The target was the Nop domain of the U4/U6 small nuclear ribonucleoprotein Prp31 from Xenopus laevis.

Target sequence: IAPNLSIIVGASTAAKIMGIAGGLTNLSKMPACNVMLLGAQRKTLTGFSSTSVLPHTGYIYHSEIVQSLPSDLHRKAARLVSAKCTLASRVDSFHENPEGKIGYDLKEEIERKFDKWQE

Starting nanobody, numbered sequentially along the chain: EVQLVESGGGVVQPGGSLRLSCAASGFTYSSQPEYWYRQAAGIERELIASISKKGRTNYVDSVKGRFTISRDNSENTMYLQMNSLRAEDTGLYYCAKFVESDDDDDDDDNYDDYWGQGTLVTVSS

Folding the sequences together gives this model.
Amino acid sequence: IAPNLSIIVGASTAAKIMGIAGGLTNLSKMPACNVMLLGAQRKTLTGFSSTSVLPHTGYIYHSEIVQSLPSDLHRKAARLVSAKCTLASRVDSFHENPEGKIGYDLKEEIERKFDKWQE
Amino acid sequence: EVQLVESGGGVVQPGGSLRLSCAASGFTYSSQPEYWYRQAAGIERELIASISKKGRTNYVDSVKGRFTISRDNSENTMYLQMNSLRAEDTGLYYCAKFVESDDDDDDDDNYDDYWGQGTLVTVSS
Repeated sequence: IAPNLSIIVGASTAAKIMGIAGGLTNLSKMPACNVMLLGAQRKTLTGFSSTSVLPHTGYIYHSEIVQSLPSDLHRKAARLVSAKCTLASRVDSFHENPEGKIGYDLKEEIERKFDKWQE
Repeated sequence: EVQLVESGGGVVQPGGSLRLSCAASGFTYSSQPEYWYRQAAGIERELIASISKKGRTNYVDSVKGRFTISRDNSENTMYLQMNSLRAEDTGLYYCAKFVESDDDDDDDDNYDDYWGQGTLVTVSS
């Protein structure tokens, strides 16, 4: 369904992002800063739970690709991954790249930056 | 500061052609992914064409074969050539550019979408 997005964040996170955005078409017109916030638990912070939840952390922040880094890099990684997911979702919205080649290229860019951050 | 200004919209009869331009200013680097969106009355804005950093183009089925996206990096201008226009192509056309200010400096990373104000295309008999 969204092969390039799924390559970056995995099928589970991709499905959650598309579900809360209301589909790939809606996702393709969102800025990266909004994509990063998809799934953030605002209502939980305002009174439905006593459990503290990190503000401004959505599905991408909690994804495996972000969480694989040391915790002091999680917010920076969420910004980068969200930007690449934004680009991937726009490619996927055309339904012309089922092999996911663009997703692999974007994921390689992410991993290269992760390596540089940890040098 | 990046600015995008669309032009070229107007009124045209079915079967006619228009060429939209999207002039970018306010930044110092070249190609980034660029897009055309359109919004018809009663319909949500839709992404209809894209051109990647490396020049790969994509189109939705409804415009494929009729519209051509292109880019002139020396003029910082993107174009949409629209041929064989139909009444359903009527709408407000926006250009957008995804800008990544990356030189691998961790503290300077910035990822922004920039949008134009839109140019109106009306196709009517």

All structures and binding changes described here were predicted by computation, and none was measured in the lab.

## Mutant 1: P33F

The P33F mutant was predicted to bind better. In the binder's CDR1, Pro33 had rested against target Leu87 alone, whereas phenylalanine also reached Val91 and Ile102. The larger ring probably helped by covering more of this hydrophobic patch. Binder Tyr35 also gained a hydrogen bond to target Arg90, and binder Lys54 a salt bridge to target Asp105. This mutant became the reference.

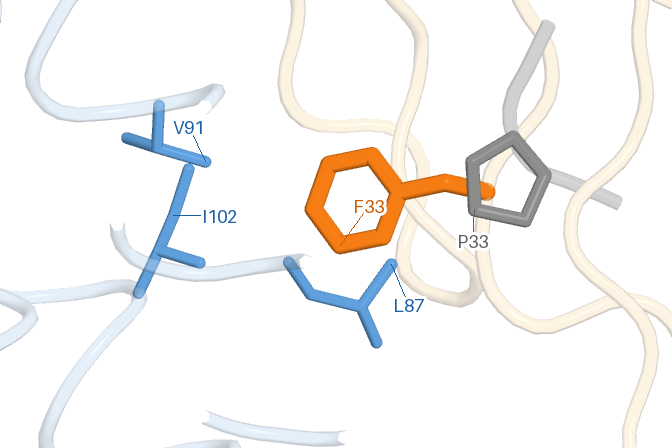
P33F beside target Leu87, Val91 and Ile102, with the old side chain gray, the new one orange and target residues blue. Throughout, dashed lines are the polar contacts of just the one model drawn; the text goes by what most predictions agree on, which may be fewer bonds.

## Mutant 2: D104W

D104W was expected to leave binding about as it was. In the reference, Asp104 of CDR3 had no persistent partner, while tryptophan lay against target Lys116 and Trp117. The added contact brought no clear benefit, and the substitution was not kept.

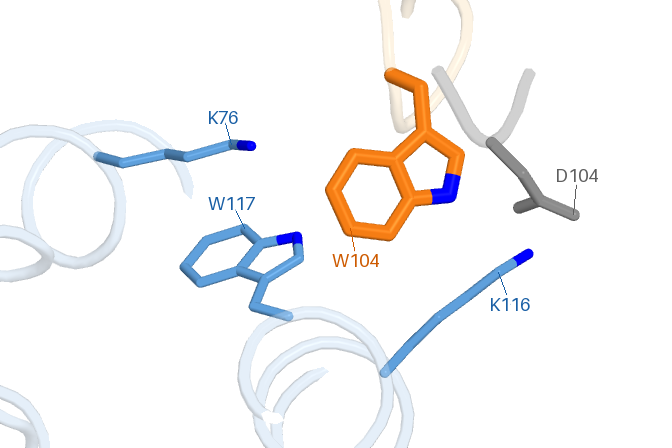
D104W near target Lys76, Lys116 and Trp117, with the old binder laid onto the new pose.

## Mutant 3: F33A, N58T, D109E

Against the reference, the modelled binding of F33A with N58T and D109E was judged probably worse. Binder Ala33 only grazed target Leu87 and no longer reached Val91 or Ile102. Binder Thr58 kept target Phe94 and added Glu96, and binder Glu109 paired with target Lys113. Uncovering the hydrophobic patch may have outweighed these gains, though no substitution was isolated. The reference stood.

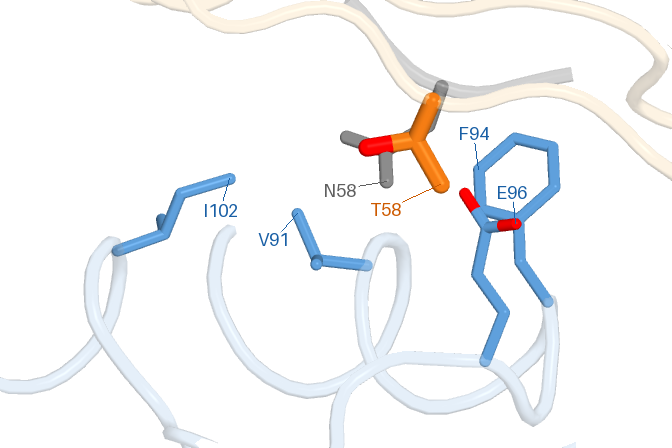
N58T with target Val91, Phe94, Glu96 and Ile102.

## Mutant 4: Y111M

The predicted outcome of Y111M was essentially no change. In CDR3, Tyr111 had spanned target Arg79, Leu80 and Ala83, while methionine kept only Ala83. New contacts elsewhere, including binder Lys53 against target Glu109, may have compensated. Tyrosine was retained.

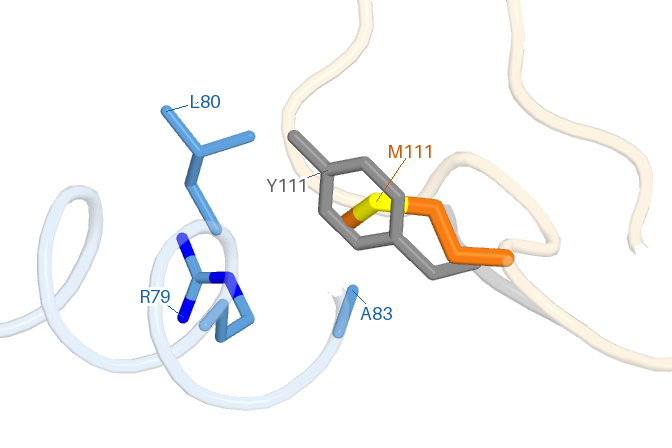
Y111M beside target Arg79, Leu80 and Ala83.

## Mutant 5: F33Y, K54G

With F33Y and K54G, the nanobody was predicted to bind worse. Binder Tyr33 kept target Leu87 but lost Val91 and Ile102, perhaps because its hydroxyl suited that nonpolar surface poorly. In CDR2, glycine removed the Lys54 salt bridge to target Asp105, and binder Arg56 lost its bridge to the same residue. Either substitution could have caused the decline, and both were dropped.

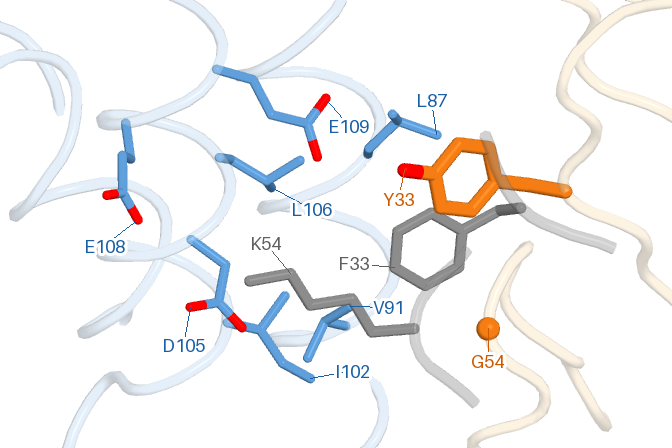
F33Y and K54G with target residues including Leu87, Val91, Ile102 and Asp105.

## Mutant 6: F33W, F98L, Y111M

Together, F33W, F98L and Y111M were expected to weaken binding greatly. Binder Trp33 still covered target Leu87, Val91 and Ile102. In CDR3, however, Leu98 held only target Leu87 and Met111 only target Leu80, so neither reached Ala83. Since Y111M alone had been tolerated, the damage presumably came from the bulkier tryptophan, the loss of binder Phe98, or the combination. None was kept.

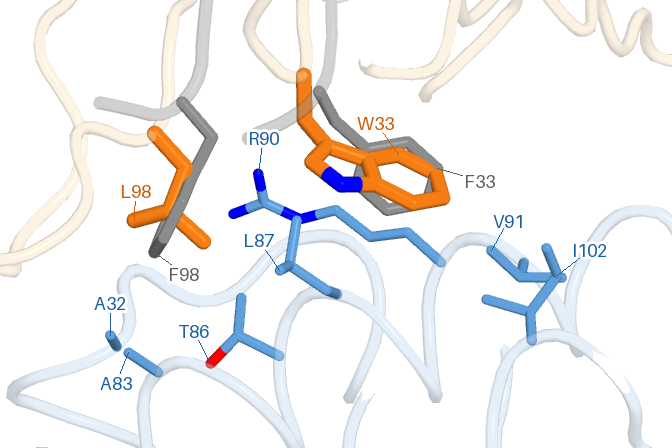
F33W and F98L with target residues including Ala83, Leu87, Val91 and Ile102.

## Mutant 7: E100L, Y111F

Compared with the reference, the E100L and Y111F mutant had worse computed binding. In CDR3, Glu100 had formed a salt bridge with target Lys113, whereas leucine merely brushed target Ala83 and Lys84. Binder Phe111 kept target Arg79 and Ala83 and exchanged Leu80 for Ala32. Removing an acid from among lysines was a plausible cost, but could not be separated from the loss of the tyrosine hydroxyl. The reference was unchanged.

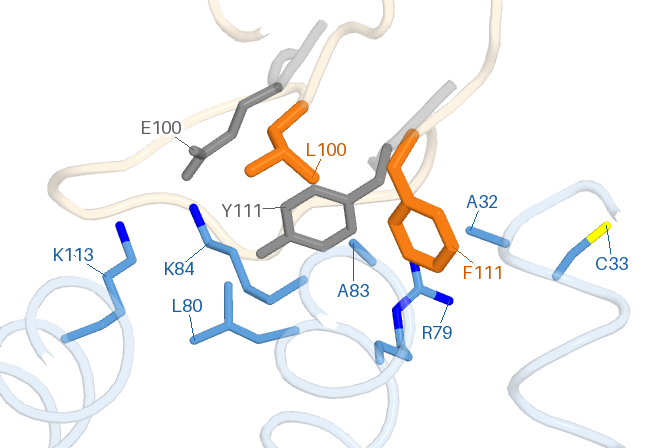
E100L and Y111F with target residues including Ala32, Arg79, Ala83, Lys84 and Lys113.

## Mutant 8: D109G, N110D

The modelled result of D109G with N110D was no appreciable change. Binder position 109 skimmed target Arg79 before and after, and binder position 110 had no lasting contact in either form. The pair shifted a negative charge along a loosely engaged part of CDR3, which probably explained the indifference. Neither was carried forward.

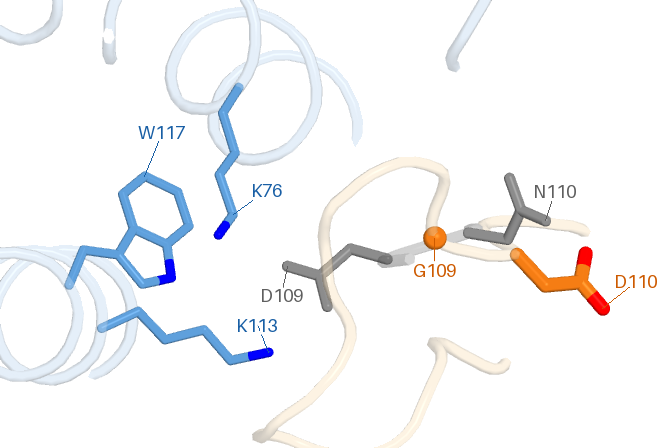
D109G and N110D with target Lys76, Lys113 and Trp117.

## Mutant 9: R56Y, D109Q

The mutant carrying R56Y and D109Q was predicted to bind better. In CDR2, Tyr56 stayed against target Lys101 and Ile102 but gave up the arginine's salt bridge to Asp105. In CDR3, where aspartate had hardly met target Arg79, Gln109 settled against target Lys76 and Arg79 and hydrogen-bonded to the Lys76 backbone. Glutamine's greater reach and ability to donate a hydrogen bond may have helped, though the tyrosine could also have contributed. Both entered the new reference.

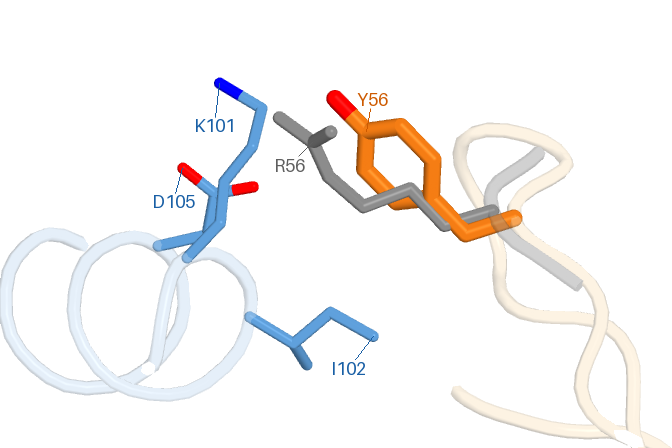
R56Y beside target Lys101, Ile102 and Asp105.

## Mutant 10: Q32H, Y111W

Q32H with Y111W was expected to weaken binding. In CDR1, His32 kept the glutamine's contact with target Leu87, added Leu106, and hydrogen-bonded to target Lys84 and Glu109. However, binder Trp111 lost target Arg79, and the salt bridges from binder Glu100 and Asp102 to target Lys84 and Lys113, respectively, disappeared. Histidine may have competed for Lys84, or tryptophan may have displaced CDR3. The pair was set aside.

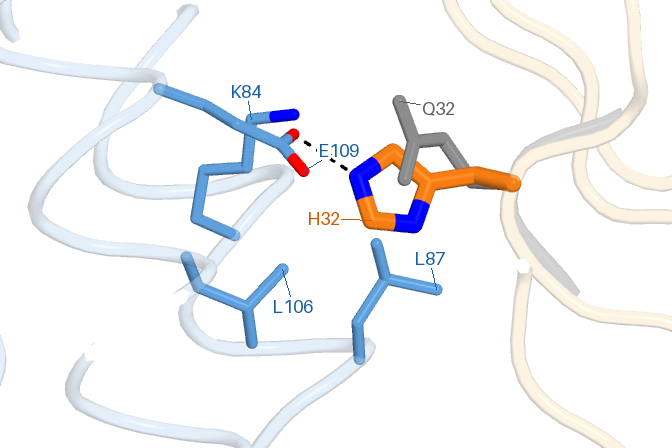
Q32H among target Lys84, Leu87, Leu106 and Glu109.

## Mutant 11: S52H, N110D

Set against the reference, S52H with N110D was judged about equivalent in predicted binding. Neither position 52 in CDR2 nor position 110 in CDR3 engaged the target consistently, before or after, which fitted the lack of effect. The reference stood.

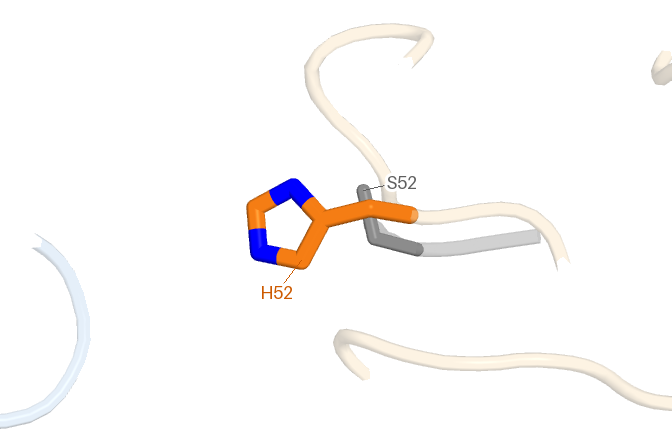
S52H, with no target residue close enough to be drawn.

## Mutant 12: Q32T

The computed effect of Q32T on binding was negligible. Binder Gln32 had leaned on target Leu87, while the shorter threonine made only glancing contact with target Lys84, Leu87 and Glu109. The glutamine's packing therefore seemed dispensable, but threonine offered no advantage and was not adopted.

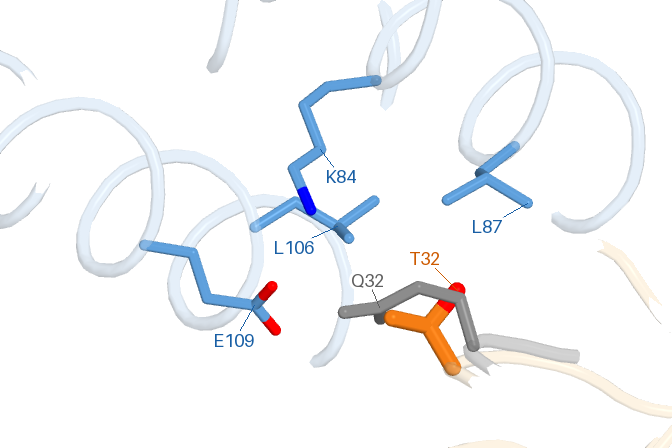
Q32T near target Lys84, Leu87, Leu106 and Glu109.

## Mutant 13: Y35Q

The Y35Q mutant was predicted to bind much like the reference. In CDR1, Tyr35 had both lain against target Arg90 and hydrogen-bonded to it. Glutamine preserved only the hydrogen bond, suggesting that a neutral polar group could suffice, perhaps helped by binder Phe33 now meeting that arginine. Tyrosine stayed.

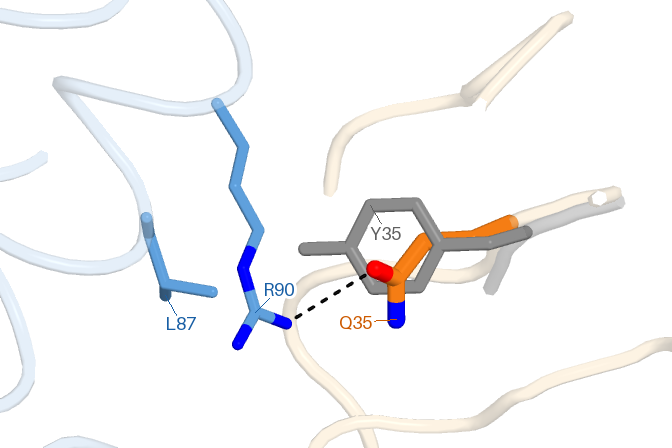
Y35Q beside target Leu87 and Arg90.

## Mutant 14: Y35E

Y35E was expected to weaken binding severely. Binder Glu35 replaced the tyrosine's contacts with a salt bridge to target Arg90, while binder Asp102 lost target Lys113 and binder Gln109 lost target Lys76. Since the similarly sized glutamine had been tolerated, charge was the likelier problem. Stripping water from a carboxylate is costly, and the target arginine already had an acidic partner in binder Asp113. The substitution was discarded.

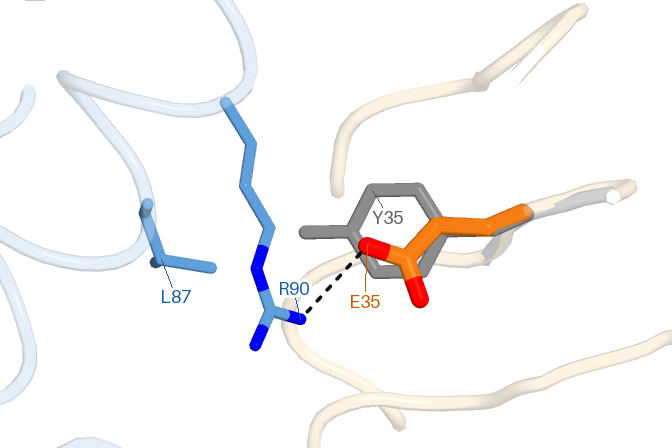
Y35E beside target Leu87 and Arg90.

## Mutant 15: S52H, G55D

The modelled binding of S52H with G55D was judged comparable to the reference. Neither CDR2 position had held the target before; now His52 just reached target Val91 and Asp55 remained free. Binder Phe33 traded target Val91 for Leu106, and other contacts came and went with no evident net effect. The pair was not kept.

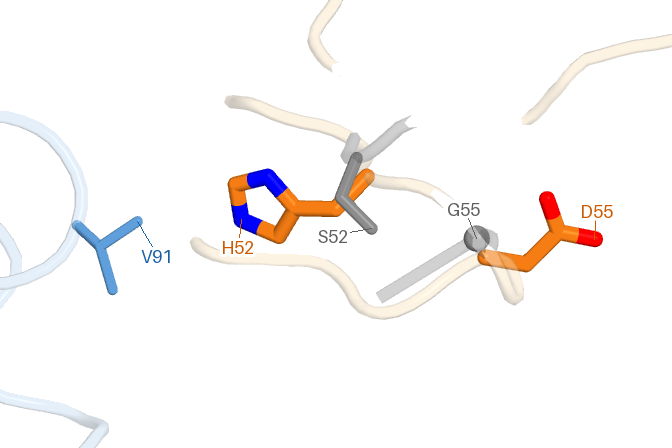
S52H and G55D with target Val91.

## Mutant 16: Q109L

For Q109L, the predicted outcome was little or no change. Leucine lost the glutamine's hydrogen bond to target Lys76 and its contact with Arg79, and only skirted target Lys76 and Trp117. This suggested that the hydrogen bond was not essential, and cautioned against crediting D109Q alone for the earlier gain. The reference kept glutamine.

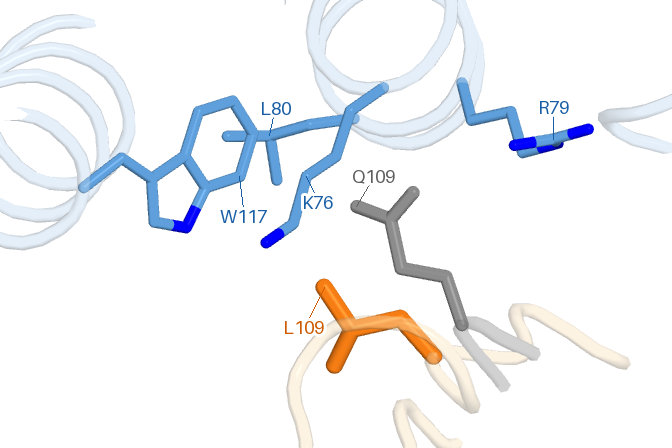
Q109L near target Lys76, Arg79, Leu80 and Trp117.

## Mutant 17: S31P, S52H, D108Y

With S31P, S52H and D108Y, the nanobody was predicted to bind better. These positions, in CDR1, CDR2 and CDR3 respectively, had no stable target contact before or after, so direct contacts did not explain the gain. Elsewhere, binder Glu100 settled against target Lys84, and target Lys76 gained a backbone hydrogen bond from binder Asp106 and a salt bridge with binder Asp107. Altered loop conformation was a possible cause, but no single substitution could be credited. All were kept.

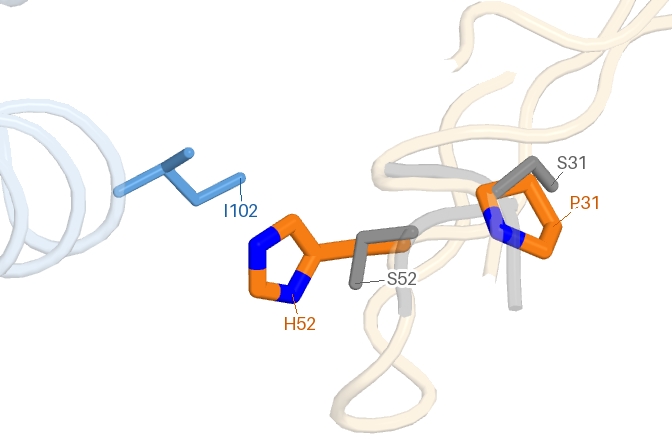
S31P and S52H with target Ile102.

## The final design

Mutant 17 was the best design overall, carrying S31P, P33F, S52H, R56Y, D108Y and D109Q. Its interface was modelled with confidence, and its predicted binding was far better than that of the starting nanobody.

Final sequence: EVQLVESGGGVVQPGGSLRLSCAASGFTYSPQFEYWYRQAAGIERELIASIHKKGYTNYVDSVKGRFTISRDNSENTMYLQMNSLRAEDTGLYYCAKFVESDDDDDDYQNYDDYWGQGTLVTVSS

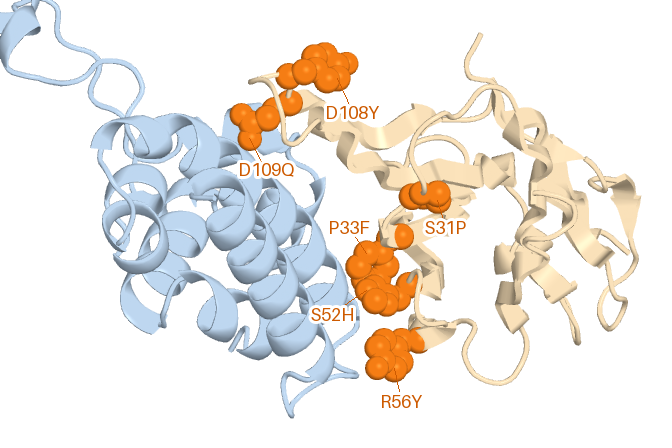
The whole final complex, with the target pale blue, the binder pale orange and side chains that differ from the start as orange spheres.

## What the target wanted from a binder

The predictions favored a hydrophobic center with a charged rim. The clearest preference was for phenylalanine at binder position 33, over the patch formed by target Leu87, Val91 and Ile102. Alanine, tyrosine and tryptophan there appeared only in combinations that fared worse, or probably worse for alanine. Binder Phe98 and Tyr111 extended the packing along the target helix around Ala83, although methionine alone was tolerated at 111. Binder Leu47, Ser50, Asn58 and Val60 surrounded target Phe94, a contact that went largely untested.

At the rim, the favored design set CDR3 acids (Glu100, Asp102, Asp104, Asp107 and Asp113) against target Lys84, Lys113, Lys116, Lys76 and Arg90, respectively. Binder Lys53 and Lys54 faced target Glu109 and Asp105. Binder Tyr56 and Gln109 were favored as a pair, and Pro31, His52 and Tyr108 as a group.

The predictions argued most directly against an acid at binder position 35, where neutral tyrosine or glutamine suited target Arg90. More tentatively, they argued against removing binder Lys54, Phe98 or Glu100, and against combining histidine at 32 with tryptophan at 111. An added contact, even a salt bridge, did not by itself mean better predicted binding.